# Fitting a minibinder to a Massilia DUF3304 protein

A loop proline, flanked by a tyrosine and a serine, is the landmark of this site on a DUF3304 domain-containing protein from an unclassified Massilia. The sequence shown may be one domain of that protein.

Target sequence: MKMRKKLFQERPSRGAFIAAMVISSCVSASTMQRHHINEGRYISLGLIGYNYTNREIESYTVDGAGGGYIRLSSPSSGGSGTACCVRILRNATVPMQVHIRWQAGGCVYLIKDDYTDATDEVVHYFYKERLVPLEDLASGGPEYLETHFYPSGEVKAMLTSAISRPKLQLLKSRLDDSRFPRCKNDVKPE

Starting minibinder, 63 residues: MFELLFKIASRPGYTVEIGPNADDYDDDDDDEDNKWIYIRDPNGDEVGVFTIKGEPLGYEDLQ

A model of the two together, with the target as the first chain:
């Protein structure tokens, strides 16, 4: 028996016309949204620092908002509490960045105490600044801006809806090297 | 000594680098004795830090 396909011909050209007409009507919506791309929405976030380095971080800022002191991380904490607040323009269509300034190092130098004439140790802090990409990991309402300081000197920043567990588990031997080195010639750097 | 380093680093797309620690004040001492081994995952995230002798300083939760 010959193929019956030739008799009824599966060329329903009417269906193709309907589908083509539907496709051409979707242009207007994308134009309307262009005006609000850069508006975004300002959000207020708690700052949380995570110190995976071998030394304390005296202070840091995120877009000028102070995050405070970060101790060495532990299994359950990045080393800081929550500092309020930083304001961030959350934008889904433009990559976000934050300006981070932090105490990245230090050295110890000696001074003479004016009152006792004794020699005292003073820490001189070195600061670094970096524009850091801000990853949006918040699935719902963002609550925190997390700043993670890594042993290599890398800094990562992310939005979260809940406080993250520390990313690195740091061992006891790291704590043995937590002190700042001596400044050159035991004098204050210029 | 290097067993944990290999366990972390031998996974596909992981990289190993040698570099200075975050303490960048002293250019003389840091250059000579303060090198560490860094392990990154395929996304470039730092997931392990070891001394040059393979002693672990810190690593991601493997559990």
């Amino acid at each position: 028996m010959k193929m019956r396909k030739k008799l009824f011909q599966e060329r329903p050209s009417r269906g193709a016309f309907i589908a083509a007409m539907v496709i051409s009507s979707c242009v207007s919506a994308s134009t309307m949204q262009r005006h609000h791309i850069n508006e975004g929405r300002y959000i207020s976030l708690g700052l949380i620092g995570y110190n995976y380095t071998n030394r304390e971080i005296e202070s840091y800022t995120v877009d000028g908002a102070g995050g405070g002191y970060i101790r060495l991380s532990s299994p359950s904490s990045g080393g800081s509490g929550t500092a309020c607040c930083v304001r961030i323009l959350r934008n889904a269509t433009v990559p976000m960045q934050v300006h981070i300034r932090w105490q990245a190092g230090g050295c110890v130098y000696l001074i003479k105490d004016d009152y006792t004439d004794a020699t005292d140790e003073v820490v001189h802090y070195f600061y670094k600044e970096r524009l850091v990409p801000l990853e949006d990991l918040a699935s719902g309402g963002p609550e925190y801006l997390e700043t993670h300081f890594y042993p290599s000197g890398e800094v990562k920043a992310m939005l979260t809806s809940a406080i993250s567990r520390p990313k690195l588990q740091l061992l006891k031997s790291r704590l043995d090297d937590s002190r700042f080195p001596r400044c050159k010639n035991d004098v204050k750097p210029e | 000594m290097f067993e944990l380093l290999f366990k972390i680093a031998s996974r596909p797309g992981y990289t190993v680098e040698i570099g200075p620690n975050a303490d960048d004040y002293d250019d003389d001492d840091d250059d000579e004795d303060n090198k560490w081994i860094y392990i990154r995952d395929p996304n470039g995230d730092e997931v392990g830090v070891f001394t040059i002798k393979g002693e672990p300083l810190g690593y991601e939760d493997l559990q």

All structures and outcomes here are a structural model's predictions, plausible but untested by experiment.

Initially, binder W36, Y38 and V49 gather around that proline, target P151. Binder L57 and Y59 form backbone hydrogen bonds with target L171 and Q169, while an acidic binder loop lies near target R55 and F126. Each candidate is compared with the reference, the best design up to that point. All mutations are in the binder.

## 1. Y25→E + D26→Y

In the acidic loop, Y25 rests against target C107, F126, C183 and K184, hydrogen-bonding to the last one's backbone. D26 has no lasting contact.

The pair is predicted to stabilize the complex and becomes the reference. In a shifted pose, E25 forms a salt bridge with target K128, Y26 lies on target G105 and F126, and binder D27 reaches target P181. Binder A22 loses its backbone bond to target P151. Moving the ring along probably preserves aromatic packing while making room for a charge pair.

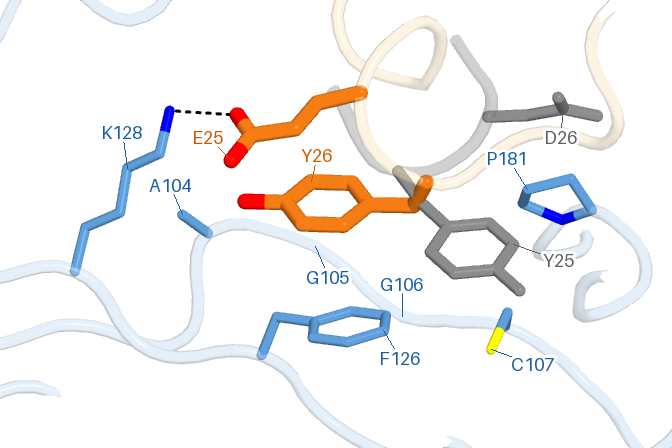
Y25→E + D26→Y near target G105, F126 and K128, with old side chains gray, new ones orange and target residues blue. The close-ups each come from a single predicted structure, whose polar contacts are dashed; the description keeps to bonds found in a majority of the models.

## 2. D23→L + Y59→A

Loop residue D23 pairs with target R55 and touches target P181. Y59, in the fourth strand, bonds to target Q169 through its backbone.

This candidate is far inferior by the score, and the model cannot place it reliably. Leucine cannot form the salt bridge, and alanine, although it retains the backbone groups, favors strands less than tyrosine does. Either could matter.

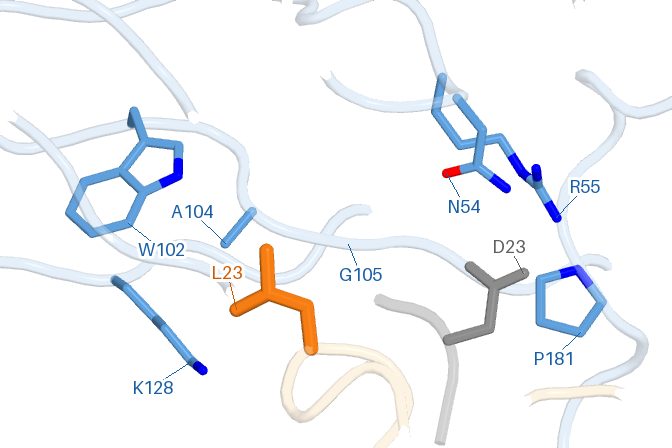
D23→L, overlaid on the earlier design's pose, near target R55 and P181.

## 3. E25→R + E60→V

E25 holds the salt bridge to target K128, while loop residue E60 only grazes target K167 and L168.

The prediction is weaker binding. V60 settles against target L168, but the binder shifts, bringing R25 onto target P181 and close to the similarly charged target R55. Binder Y26 leaves target G105. Reversing a charge beside basic residues is a likely cost.

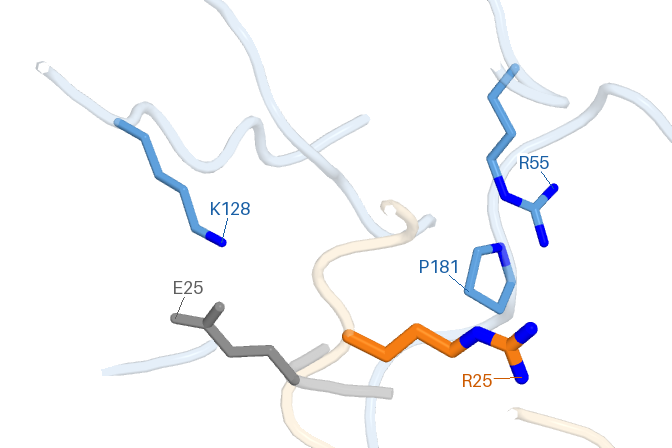
E25→R among target R55, K128 and P181.

## 4. Y26→M + P56→Y

Y26 covers target G105 and F126, and P56, just before the fourth strand, leans on target L171.

Together these mutations are predicted to be very harmful, and no dependable pose emerges. Methionine lacks a flat ring to lay over glycine, and removing proline may loosen the approach to the strand.

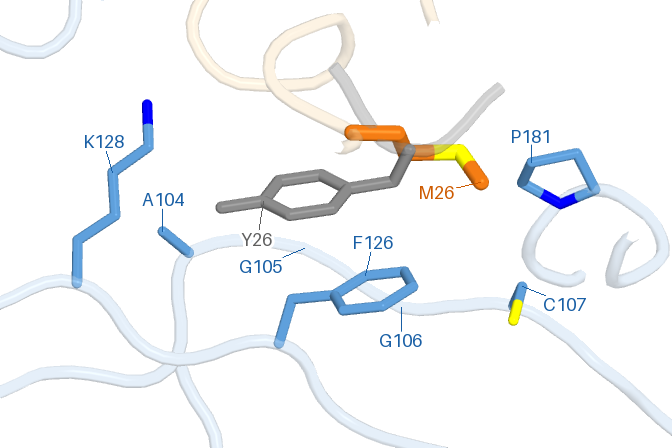
Y26→M beside target G105, F126 and their neighbors.

## 5. D29→P + E60→I

D29, in the acidic loop, has no persistent target partner. E60 brushes target K167 and L168.

The score places this candidate below the reference. I60 packs against target K167, and P29 still finds no partner. As the pose moves, binder D27 pairs with target R55, but the bridge from binder E25 to target K128 breaks and binder Y26 leaves target G105. Proline may restrict the loop's shape, an effect that needs no direct contact.

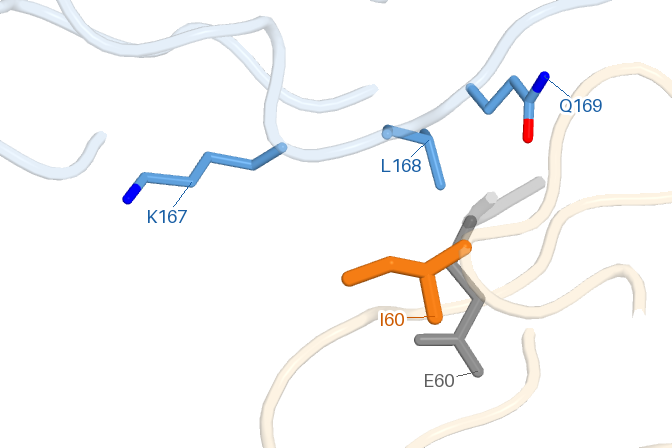
E60→I beside target K167, L168 and Q169.

## 6. E46→I + P56→W

Loop residue E46 lies against target Y150 and hydrogen-bonds to target S152, including its backbone, despite the nearby negative charge of target E154. P56 touches target L171.

The combination is predicted to destabilize the complex. I46 meets target L168 instead, W56 scarcely reaches target L171, and the shifted binder loses its bridges to target R55 and K128. Isoleucine relieves the like-charge pairing but has no side-chain hydrogen bonds to offer, which may be a poor trade.

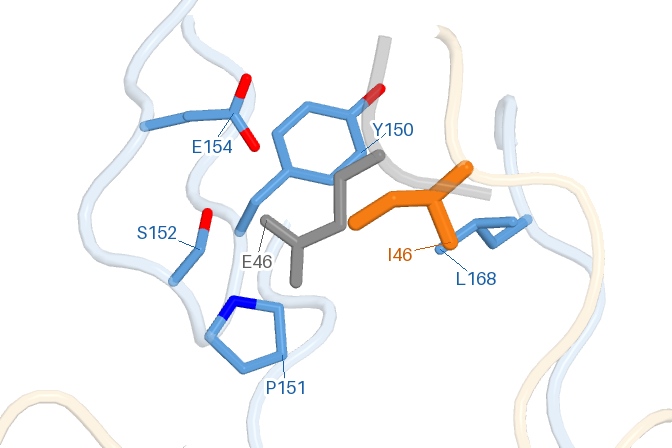
E46→I with target Y150, S152, E154 and L168.

## 7. E46→D + D61→Q

E46 is bonded to target S152 and packed against target Y150. D61, in the binder's tail, skims target R165, K167 and Q169.

Much weaker binding is predicted. D46 keeps the packing and a bond to target S152, but not the one to its backbone. Q61 touches target Q169, and binder R40 loses its bridge to target E154. The shorter acid may lack the necessary reach, though removing a negative charge near basic target residues could also contribute.

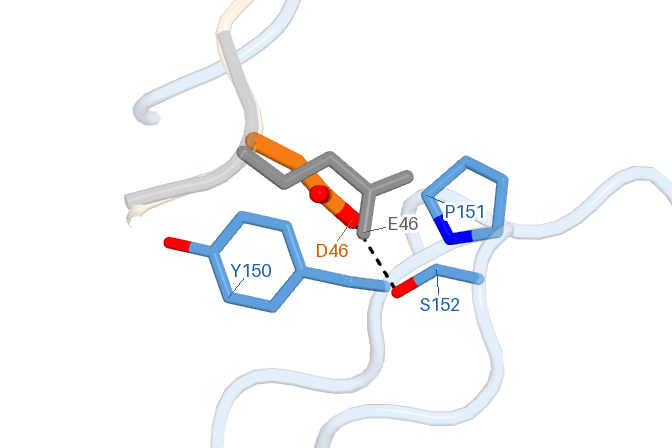
E46→D beside target Y150, P151 and S152.

## 8. R40→V + E46→F

R40, in the second strand, forms a salt bridge with target E154, close to where E46 bonds to target S152.

By the score this pair is far inferior, and its placement is uncertain. Both replacements are nonpolar, so neighboring polar groups on the target would probably be left without partners.

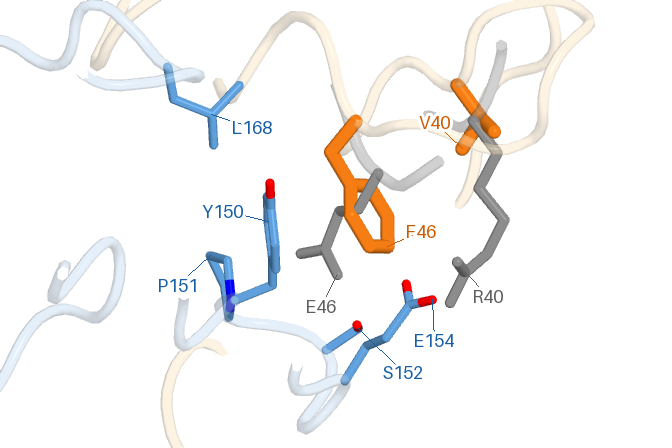
R40→V + E46→F near target Y150, S152 and E154.

## 9. D28→E + Y38→L

Loop residue D28 touches target K184, and Y38, in the second strand, sits over target P151 and S152.

These mutations are predicted to be harmful. L38 retains both neighbors, but E28 has no steady partner, and the displaced binder gives up its bridges to target R55 and K128. Leucine may cover proline less well than a ring does, or the longer acid may unsettle the loop.

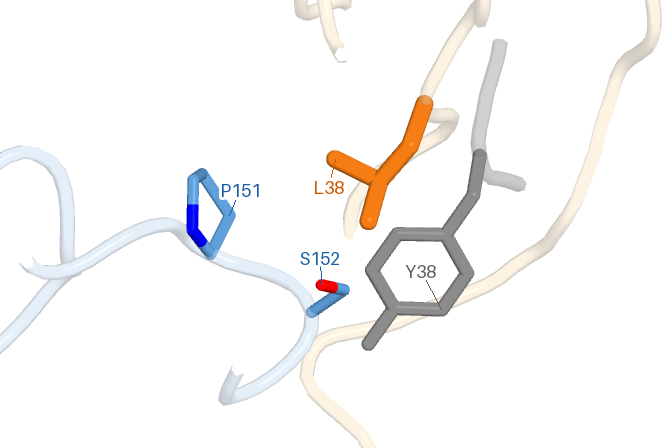
Y38→L against target P151 and S152.

## 10. E25→R + D29→E

E25 pairs with target K128, whereas D29 makes no consistent contact.

The candidate is predicted to bind more weakly. R25 again lands on target P181 in an altered pose, E29 stays unengaged, and binder E46 loses its bond to the backbone of target S152. With a conservative companion this time, the charge reversal at position 25 looks the likelier cause.

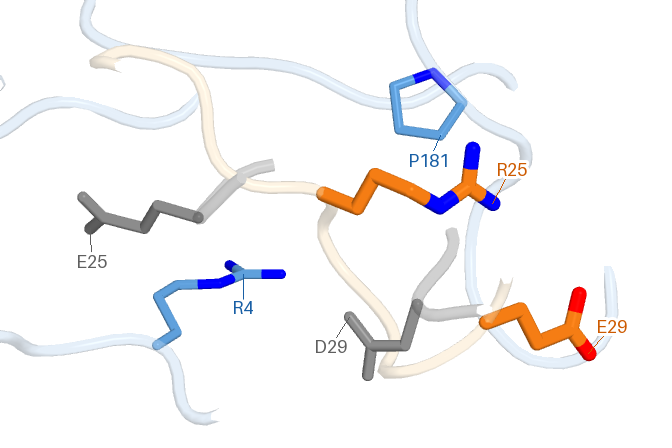
E25→R + D29→E near target R4 and P181, with the old binder superimposed on the new pose.

## 11. E46→L + P56→D

E46 engages target Y150 and S152, and P56 rests on target L171.

Strong destabilization is predicted, with no trustworthy binding geometry. Leucine cannot reproduce glutamate's hydrogen bonds, and aspartate would put a charge beside a hydrophobic target side chain. Their separate effects remain unknown.

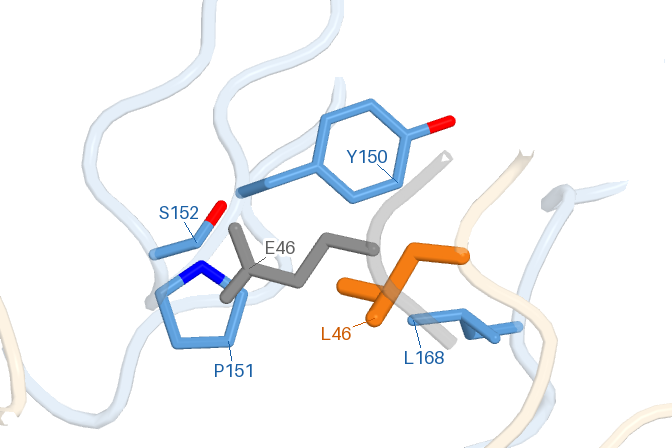
E46→L near target Y150, S152 and L168.

## 12. G58→A + E60→I

G58, in the fourth strand, makes only glancing contact with target Q169 and L170, as E60 does with target K167 and L168.

Tighter binding is predicted, and this candidate becomes the reference. A58 packs against target L168, binder Y59 gains packing on target Q169, and I60 remains marginal. The added methyl group plausibly fills a small gap and steadies the strand. Isoleucine also appeared in the inferior candidate 5, but neither pairing isolates its effect.

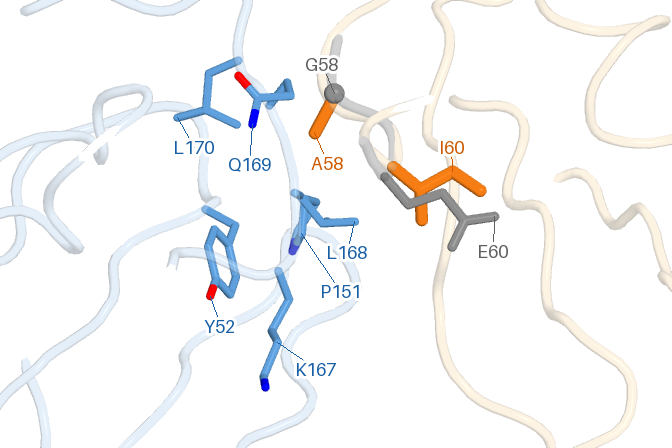
G58→A + E60→I along target K167, L168, Q169 and L170.

## 13. E25→F + W36→L

E25 bridges to target K128, while W36, in the second strand, lies against target N54 and P151.

The result is inferior by the score. F25 spreads across target A104, G105, F126 and K128, binder Y26 moves toward target C183 and K184, and L36 has no stable contact. The new aromatic packing apparently cannot make up for losing both the salt bridge and tryptophan's broad surface.

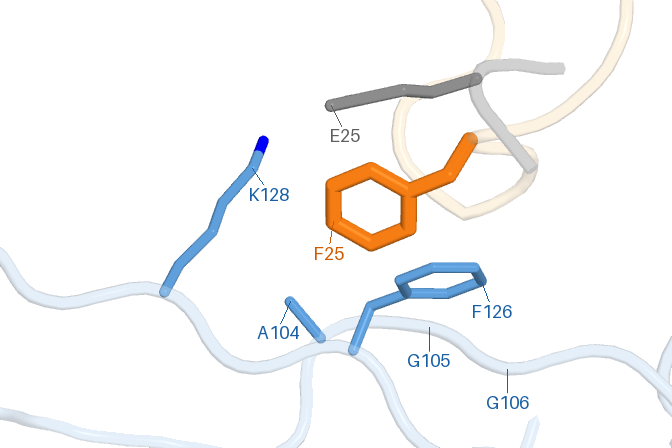
E25→F near target A104, G105, F126 and K128.

## 14. Y26→V + I60→W

Y26 lies on target G105 and F126, and I60 just reaches target K167 and L168.

This pair is predicted to bind far more weakly. V26 touches target F126 and P181 but leaves target G105 uncovered. W60 gains nothing from its bulk, and binder Y59 trades packing on target Q169 for target L171. As with methionine at 26, the missing ring is a reasonable suspect, though tryptophan may also disturb the adjacent strand.

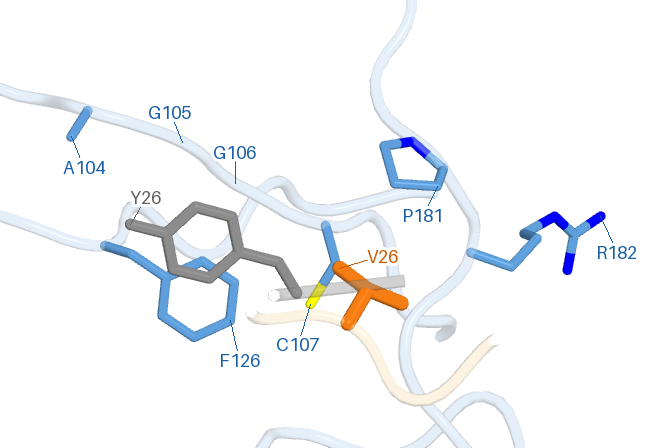
Y26→V among target G105, F126 and P181.

## 15. D24→E + V49→A

D24, in the acidic loop, has no regular target partner. V49, in the third strand, touches target P151.

The mutations are predicted to be helpful, and both are kept. E24 remains without a partner, and A49 still packs on target P151. The contacts do not explain the gain.

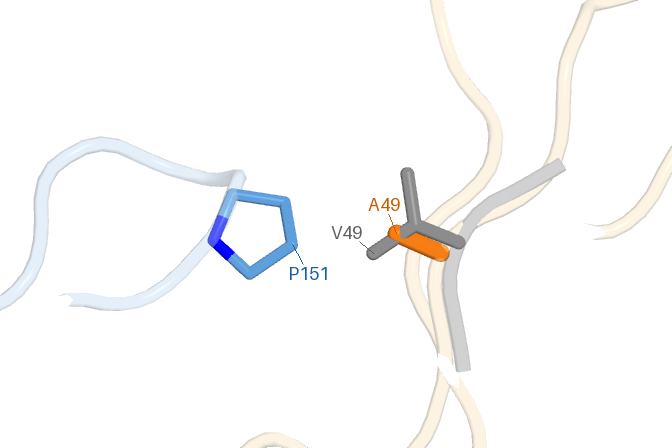
V49→A beside target P151.

## What this target wants from a binder

The best design is candidate 15, carrying D24→E + Y25→E + D26→Y + V49→A + G58→A + E60→I. It is far superior to the start by the score, and its interface is modelled with confidence.

Final sequence: MFELLFKIASRPGYTVEIGPNADEEYDDDDDEDNKWIYIRDPNGDEVGAFTIKGEPLAYIDLQ

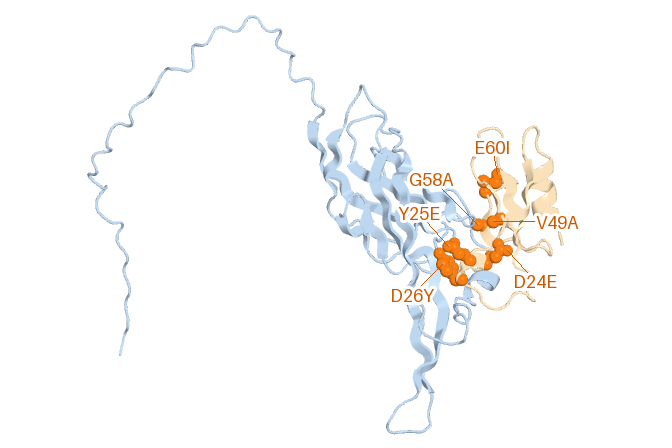
The final complex, with the target pale blue, the binder pale orange and side chains that differ from the start as orange spheres.

Because mutations came in pairs, preferences at single positions are inferences. Around target P151, the predictions favor aromatic W36 and Y38 on the binder, with alanine sufficient at 49. Next to them, they favor binder E46, long and polar enough to bond with target S152 and its backbone. The binder's R40 and D45 complement target E154 and K156.

In the acidic loop, the favored arrangement is binder D23 facing target R55, binder E25 facing target K128, and a ring at 26 over target G105 and F126. Along the fourth strand, it is backbone pairing through binder L57 and Y59, with proline at 56 against target L171 and alanine at 58 against target L168.

The predictions argue against arginine at 25, nonaromatic residues at 26, shorter or nonpolar residues at 46, and replacing proline at 56. They also counsel caution with new hydrophobic contacts that come at the expense of salt bridges.